Client: The target is a DUF6883 domain-containing protein from Sphingomonas: MIGLPGIRVVEIAKVEAYLLNRDHPTGRAKATFFGRFGYDSSDPIAFAVALDRHGATRPIVRTSSNAYGIKHEVRCSLETPDGRNPCIVTIWLQPDGEAGCRLVTAYPADHR

The starting minibinder is: MSEENREEFKRLLDQFWKEPLPEHETEAVNFLKSLSREDAEELLKEFEDDSDPVKYPYKQYLQ

The two are predicted to dock like this:
Amino acid sequence: MIGLPGIRVVEIAKVEAYLLNRDHPTGRAKATFFGRFGYDSSDPIAFAVALDRHGATRPIVRTSSNAYGIKHEVRCSLETPDGRNPCIVTIWLQPDGEAGCRLVTAYPADHR
Amino acid sequence: MSEENREEFKRLLDQFWKEPLPEHETEAVNFLKSLSREDAEELLKEFEDDSDPVKYPYKQYLQ
Repeated sequence: MIGLPGIRVVEIAKVEAYLLNRDHPTGRAKATFFGRFGYDSSDPIAFAVALDRHGATRPIVRTSSNAYGIKHEVRCSLETPDGRNPCIVTIWLQPDGEAGCRLVTAYPADHR
Repeated sequence: MSEENREEFKRLLDQFWKEPLPEHETEAVNFLKSLSREDAEELLKEFEDDSDPVKYPYKQYLQ
């Protein structure tokens, strides 16, 4: 299974305030990780585009439903400016009755 | 583990999935930090499908 179909939404506020925010109380480890590979708060749109491309092109490794919609887990290689393309997980939620998915979170994969 | 802890973690996960704000992630992570490592890991396993987003930030504090 390859990539999420349809529209994907990556909220820029989540990227700026959380995923790339090195001062966030629970997000700073993620921000530090992504910063090591060339994504930082000086260009949050570049990171949002990379996350969208990850969801569009990498395998969906798990799909499940909960009370709020269909959850999709996508792994692995994130395209990064330094070309190291680390393995990450992106989690997406398609709300019930909607065609598109929105990014819930992103974090480094511990293993394949 | 106590039923109170299970019910509170479930509430925090439901809050997160209803509206996946960074603040809601922080709340759930901080709750896990308030428990013993054994209890927190038991909750992460019990709610495996819904707890994936908080597992990584929690594990970072264990280092």

Consultant: Every structure and outcome here comes from computation, not from measurement.

Client: True or false: Asp52Arg would boost the binder's affinity for the target.

Consultant: True, predicted affinity goes up. Asp52, in the binder's fourth helix, forms a salt bridge with target Arg62 but sits near the like-charged Glu73. Arginine reverses this, pairing with Glu73 and lying against both residues, despite sharing Arg62's charge. Binder Glu48 also picks up Arg62, so both target charges have partners, which may explain the gain. This mutant becomes the parent sequence.

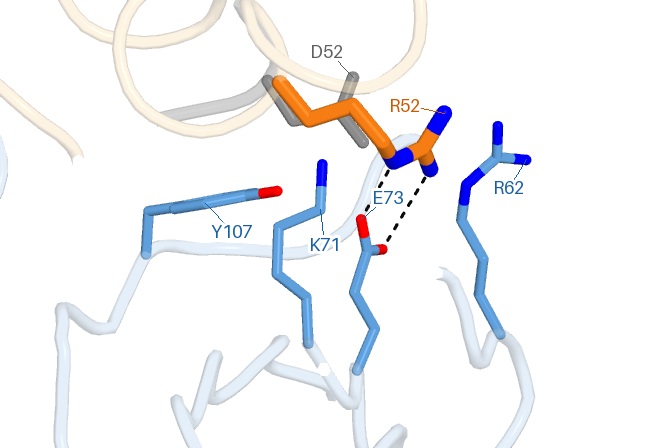
Asp52Arg, with the old side chain in gray, the new one in orange, and target Arg62, Lys71, Glu73 and Tyr107 in blue. Each close-up shows one of several predicted models, with close polar atoms joined by dashes; the text goes by what most predictions agree on, which may be fewer bonds.

Client: Does Thr26Val make the association less stable?

Consultant: No, predicted stability is about the same. Binder Thr26, in the second helix, hydrogen-bonds to the target's own Thr26. The similarly shaped valine loses that bond but stays in contact, suggesting the hydroxyl is dispensable. The parent sequence stays.

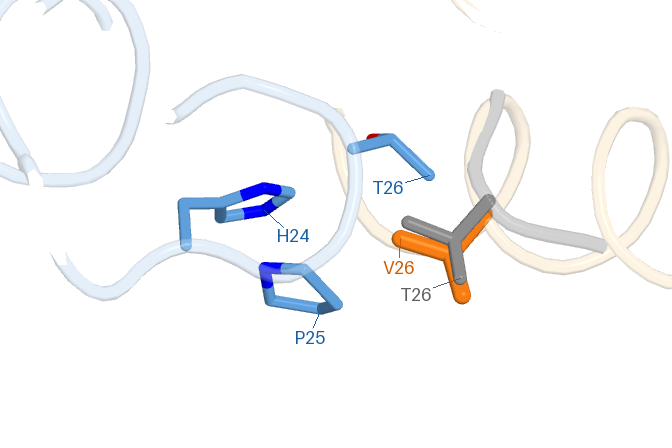
Thr26Val beside target His24, Pro25 and Thr26.

Client: Which binds more tightly, Arg52Pro/Pro53Val or the parent sequence?

Consultant: The parent sequence, by prediction. Proline at 52 loses the salt bridge to target Glu73 and only grazes Arg62 and Tyr107. Valine at 53 keeps the contact with target Ile91 and adds Thr105. The lost charge pair could be responsible, as could moving a rigid proline along the helix.

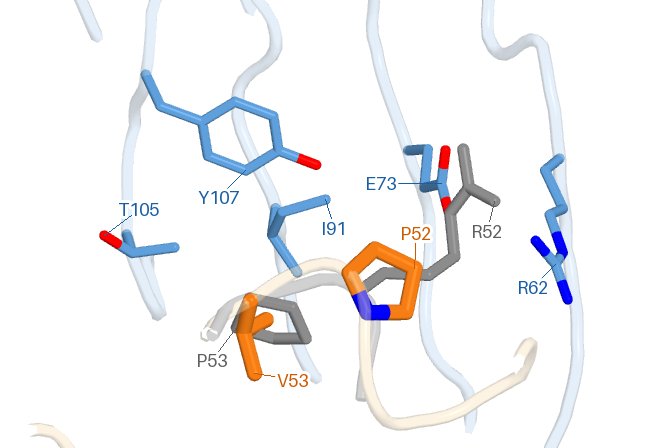
Arg52Pro/Pro53Val with target Arg62, Glu73, Ile91, Thr105 and Tyr107.

Client: Does Gln60Gly cost us anything in binding?

Consultant: Yes, much of the predicted binding is lost. Gln60, in the fourth helix, rests on target Ala29, and the mutant has no reliable bound structure. Glycine removes the side chain and may also loosen the helix.

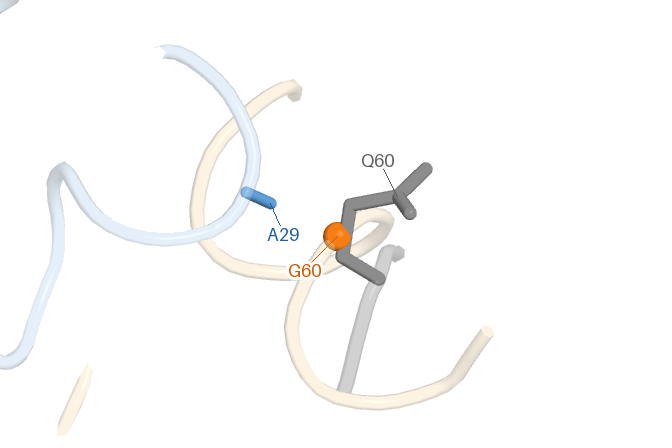
Gln60Gly beside target Ala29.

Client: Does Lys18Met reduce binding?

Consultant: No, predicted binding holds, although a few contacts elsewhere drop out. Either side chain reaches from the first helix to target Tyr68, so a long, flexible chain against the ring seems to matter more than the charge. The parent sequence keeps lysine.

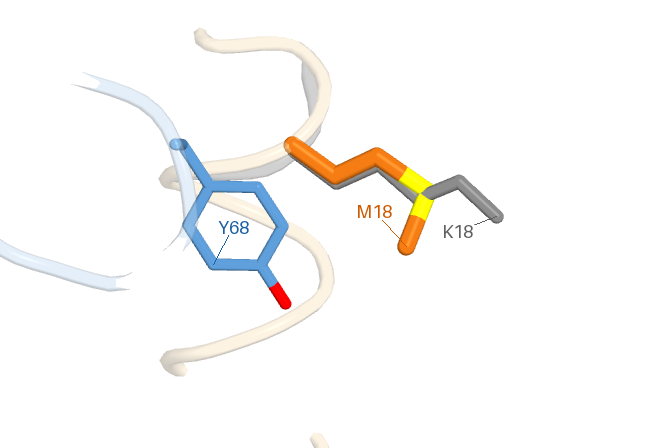
Lys18Met beside target Tyr68.

Client: Any binding benefit from Pro53Val alone?

Consultant: None, it's a large predicted liability. Pro53 sits against target Ile91, and with valine the binder can't be placed with confidence. Valine does less harm alongside Arg52Pro, so perhaps this stretch of backbone needs a proline to shape it.

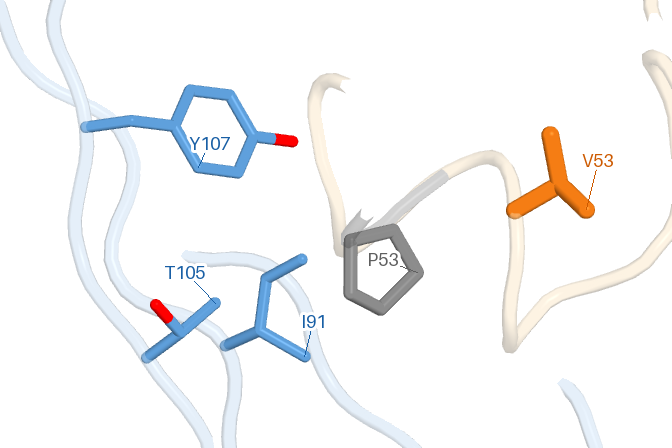
Pro53Val, laid onto the parent's pose, with target Ile91, Thr105 and Tyr107.

Client: True or false: Asp49Pro would boost affinity.

Consultant: False; predicted affinity falls sharply, leaving the binding arrangement uncertain. Asp49, in the fourth helix, forms salt bridges with target Arg62 and Lys71 and a hydrogen bond to Ser64. Proline's side chain can do none of that, and it may distort the backbone.

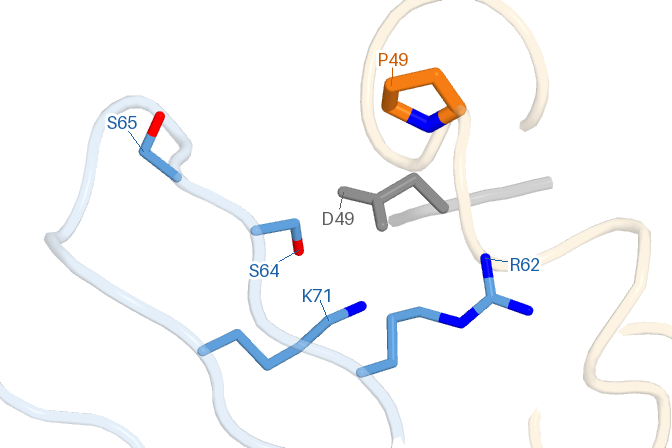
Asp49Pro with target Arg62, Ser64, Ser65 and Lys71.

Client: Does Glu19Thr/Arg52Asp make the association less stable?

Consultant: Yes, the modelled association becomes less stable. Binder position 19, in a loop, has no lasting target contact with either residue. Aspartate at 52 pairs with target Lys71 but again puts a negative charge beside Glu73. Since this undoes the earlier helpful mutation, it is the likelier cause.

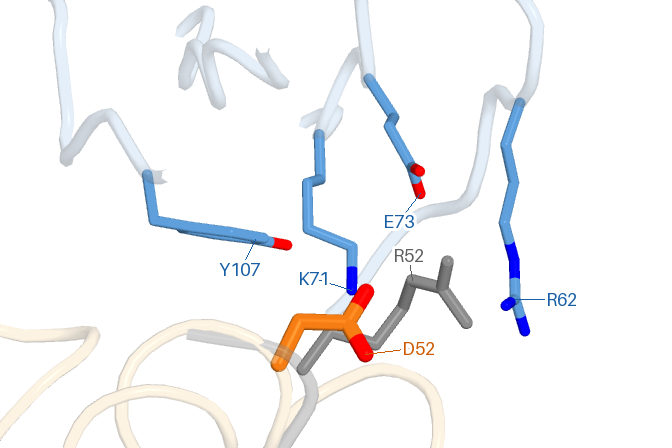
Arg52Asp with target Arg62, Lys71, Glu73 and Tyr107.

Client: Compare Asp50Ser/Tyr56Arg with the parent sequence: which binds more tightly?

Consultant: The parent sequence is predicted to, by far. In the fourth helix, Asp50 hydrogen-bonds to target Asn66 and pairs with Lys71, while Tyr56 lies against target Lys30, Tyr107 and Pro108. The mutant yields no trustworthy complex. Serine gives up a charge, and arginine replaces a ring with a positive charge near Lys30; either could be to blame.

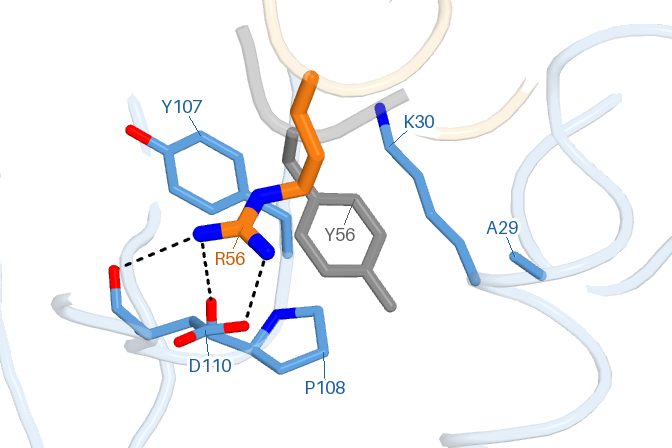
Tyr56Arg with target Ala29, Lys30, Tyr107, Pro108 and Asp110.

Client: Does Lys18Asn/Pro53Leu cost us anything?

Consultant: Yes, the predicted loss is large, and no clear binding mode emerges. Asparagine may be too short and polar to cover target Tyr68 as lysine and methionine do, and leucine replaces the proline on target Ile91. Pro53Val makes position 53 a suspect, but the two effects aren't separated.

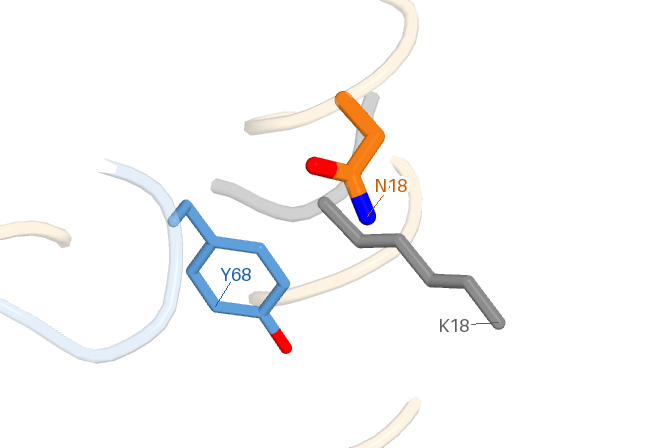
Lys18Asn beside target Tyr68.

Client: Does Phe16Tyr/His24Tyr reduce binding?

Consultant: No, it increases predicted binding. Tyrosine at 16, in the first helix, leans on target Val104 as phenylalanine does. Binder position 24, in the second helix, makes no consistent target contact before or after. The contacts don't explain the gain or show which mutation supplies it. Both join the parent sequence.

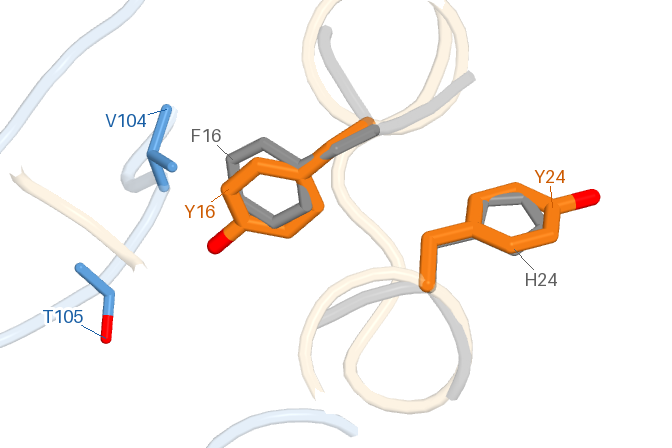
Phe16Tyr/His24Tyr with target Val104 and Thr105.

Client: Any binding benefit from Thr26Val on this new parent sequence?

Consultant: Yes, a predicted benefit, and it is carried forward. Valine again gives up the hydrogen bond to target Thr26, but now touches Pro25 as well, a plausible match for a nonpolar side chain. Binder Trp17 and Pro22 also gain contacts with target Asn66 and Lys14, respectively. Given the earlier neutral result, valine's value appears to depend on the surrounding sequence.

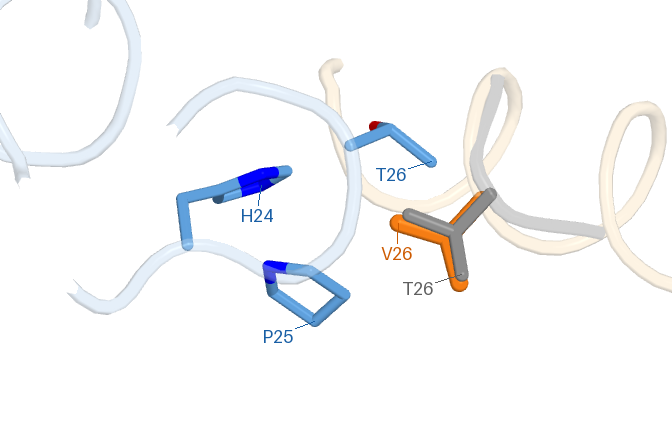
Thr26Val with target His24, Pro25 and Thr26.

Client: True or false: Pro22Asp/Tyr56Trp would boost affinity.

Consultant: False; predicted affinity goes down. At 22, in the second helix, aspartate stays against target Tyr18 and swaps proline's contact with Lys14 for a salt bridge. Tryptophan keeps the partners of Tyr56 and adds target Ala29. However, binder Glu25 loses target Thr26, and binder Val26 loses target Pro25. The local gains may come at the price of shifting the second helix, though neither mutation can be singled out.

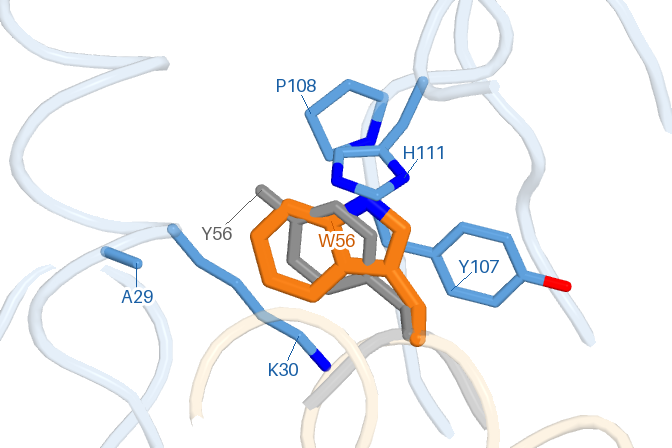
Tyr56Trp with target Ala29, Lys30, Tyr107, Pro108 and His111.

Client: Does Tyr16Leu make the association less stable?

Consultant: Yes, far less stable in the prediction. Leucine fails to hold the contact with target Val104, and binder Glu25 loses its hydrogen bond to target Thr26. Phenylalanine and tyrosine both reach Val104, so the position seems to need an aromatic ring's size, beyond simple hydrophobicity.

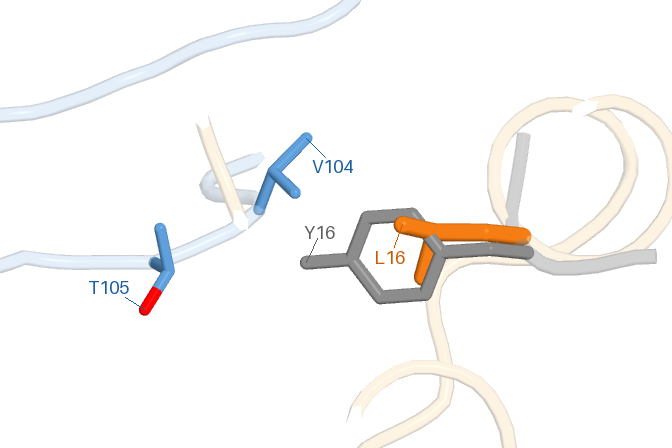
Tyr16Leu with target Val104 and Thr105.

Client: Which binds more tightly, Asp14Tyr or the parent sequence?

Consultant: The parent sequence, by a wide predicted margin. Asp14, in the first helix, touches target Tyr68, while the mutant's placement is unresolved. A bulky ring may not fit there, but the contacts don't establish that.

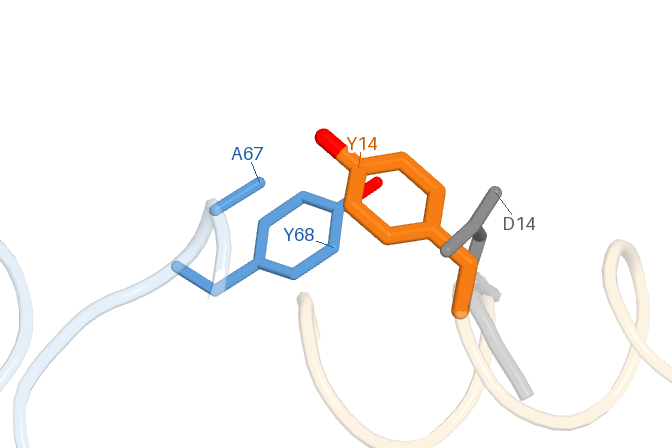
Asp14Tyr, laid onto the parent's pose, with target Ala67 and Tyr68.

Client: Does Glu25Leu cost us anything?

Consultant: Yes, computed binding drops steeply, with no dependable complex to inspect. From the second helix, Glu25 hydrogen-bonds to target Tyr18 and Thr26 and forms a salt bridge with Lys30. Leucine offers bulk without any of those polar links, which probably explains the loss.

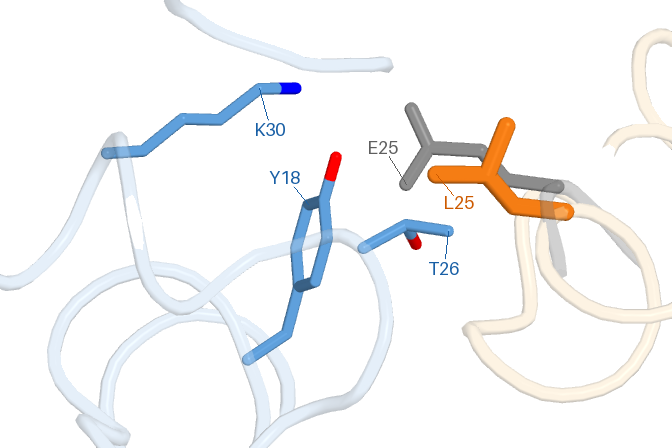
Glu25Leu, laid onto the parent's pose, with target Tyr18, Thr26 and Lys30.

Client: Does Tyr56Ile reduce binding?

Consultant: Yes, it greatly reduces predicted binding, and the binder finds no convincing position. The shorter, branched isoleucine probably can't span target Lys30, Tyr107 and Pro108 as a flat ring can. Of the replacements at 56, only tryptophan is modelled keeping those contacts.

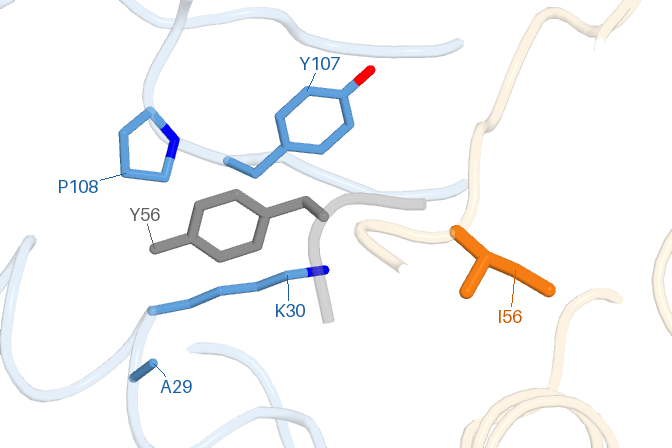
Tyr56Ile, laid onto the parent's pose, with target Ala29, Lys30, Tyr107 and Pro108.

Client: Which design comes out best overall?

Consultant: Phe16Tyr/His24Tyr/Thr26Val/Asp52Arg, which has a confidently modelled interface and far better predicted binding than the start: MSEENREEFKRLLDQYWKEPLPEYEVEAVNFLKSLSREDAEELLKEFEDDSRPVKYPYKQYLQ

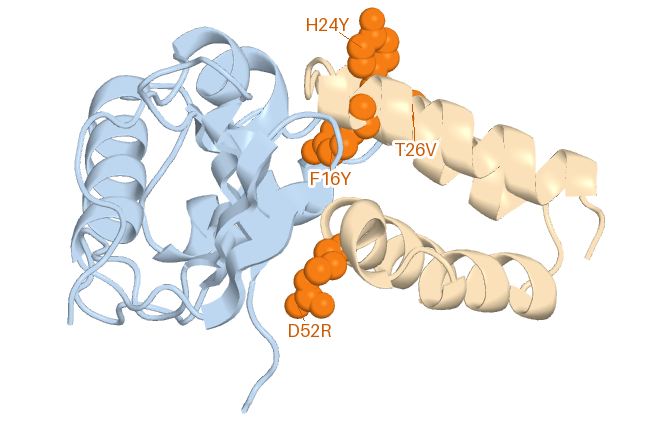
The final complex, with the target in pale blue, the binder in pale orange and the mutated side chains as orange spheres.

Client: So what does this target want from a binder?

Consultant: In the first helix, the predictions favor an aromatic ring at 16 against target Val104, with aspartate at 14 and a long side chain at 18 against target Tyr68. Binder Trp17 makes broad contact, though no mutant tests it. In the second helix, they favor glutamate at 25 for target Tyr18, Thr26 and Lys30, and valine at 26 once the binder carries Tyr16 and Tyr24.

In the fourth helix, they favor matched charges: acidic residues at 48 to 50 for target Arg62 and Lys71, and arginine at 52 for target Glu73. Binder Pro53, Tyr56 and Gln60 supply the packing. The predictions argue against trading the rings at 16 or 56 for branched side chains, stripping the charge from 25 or 49, or placing tyrosine at 14, valine at 53 or glycine at 60.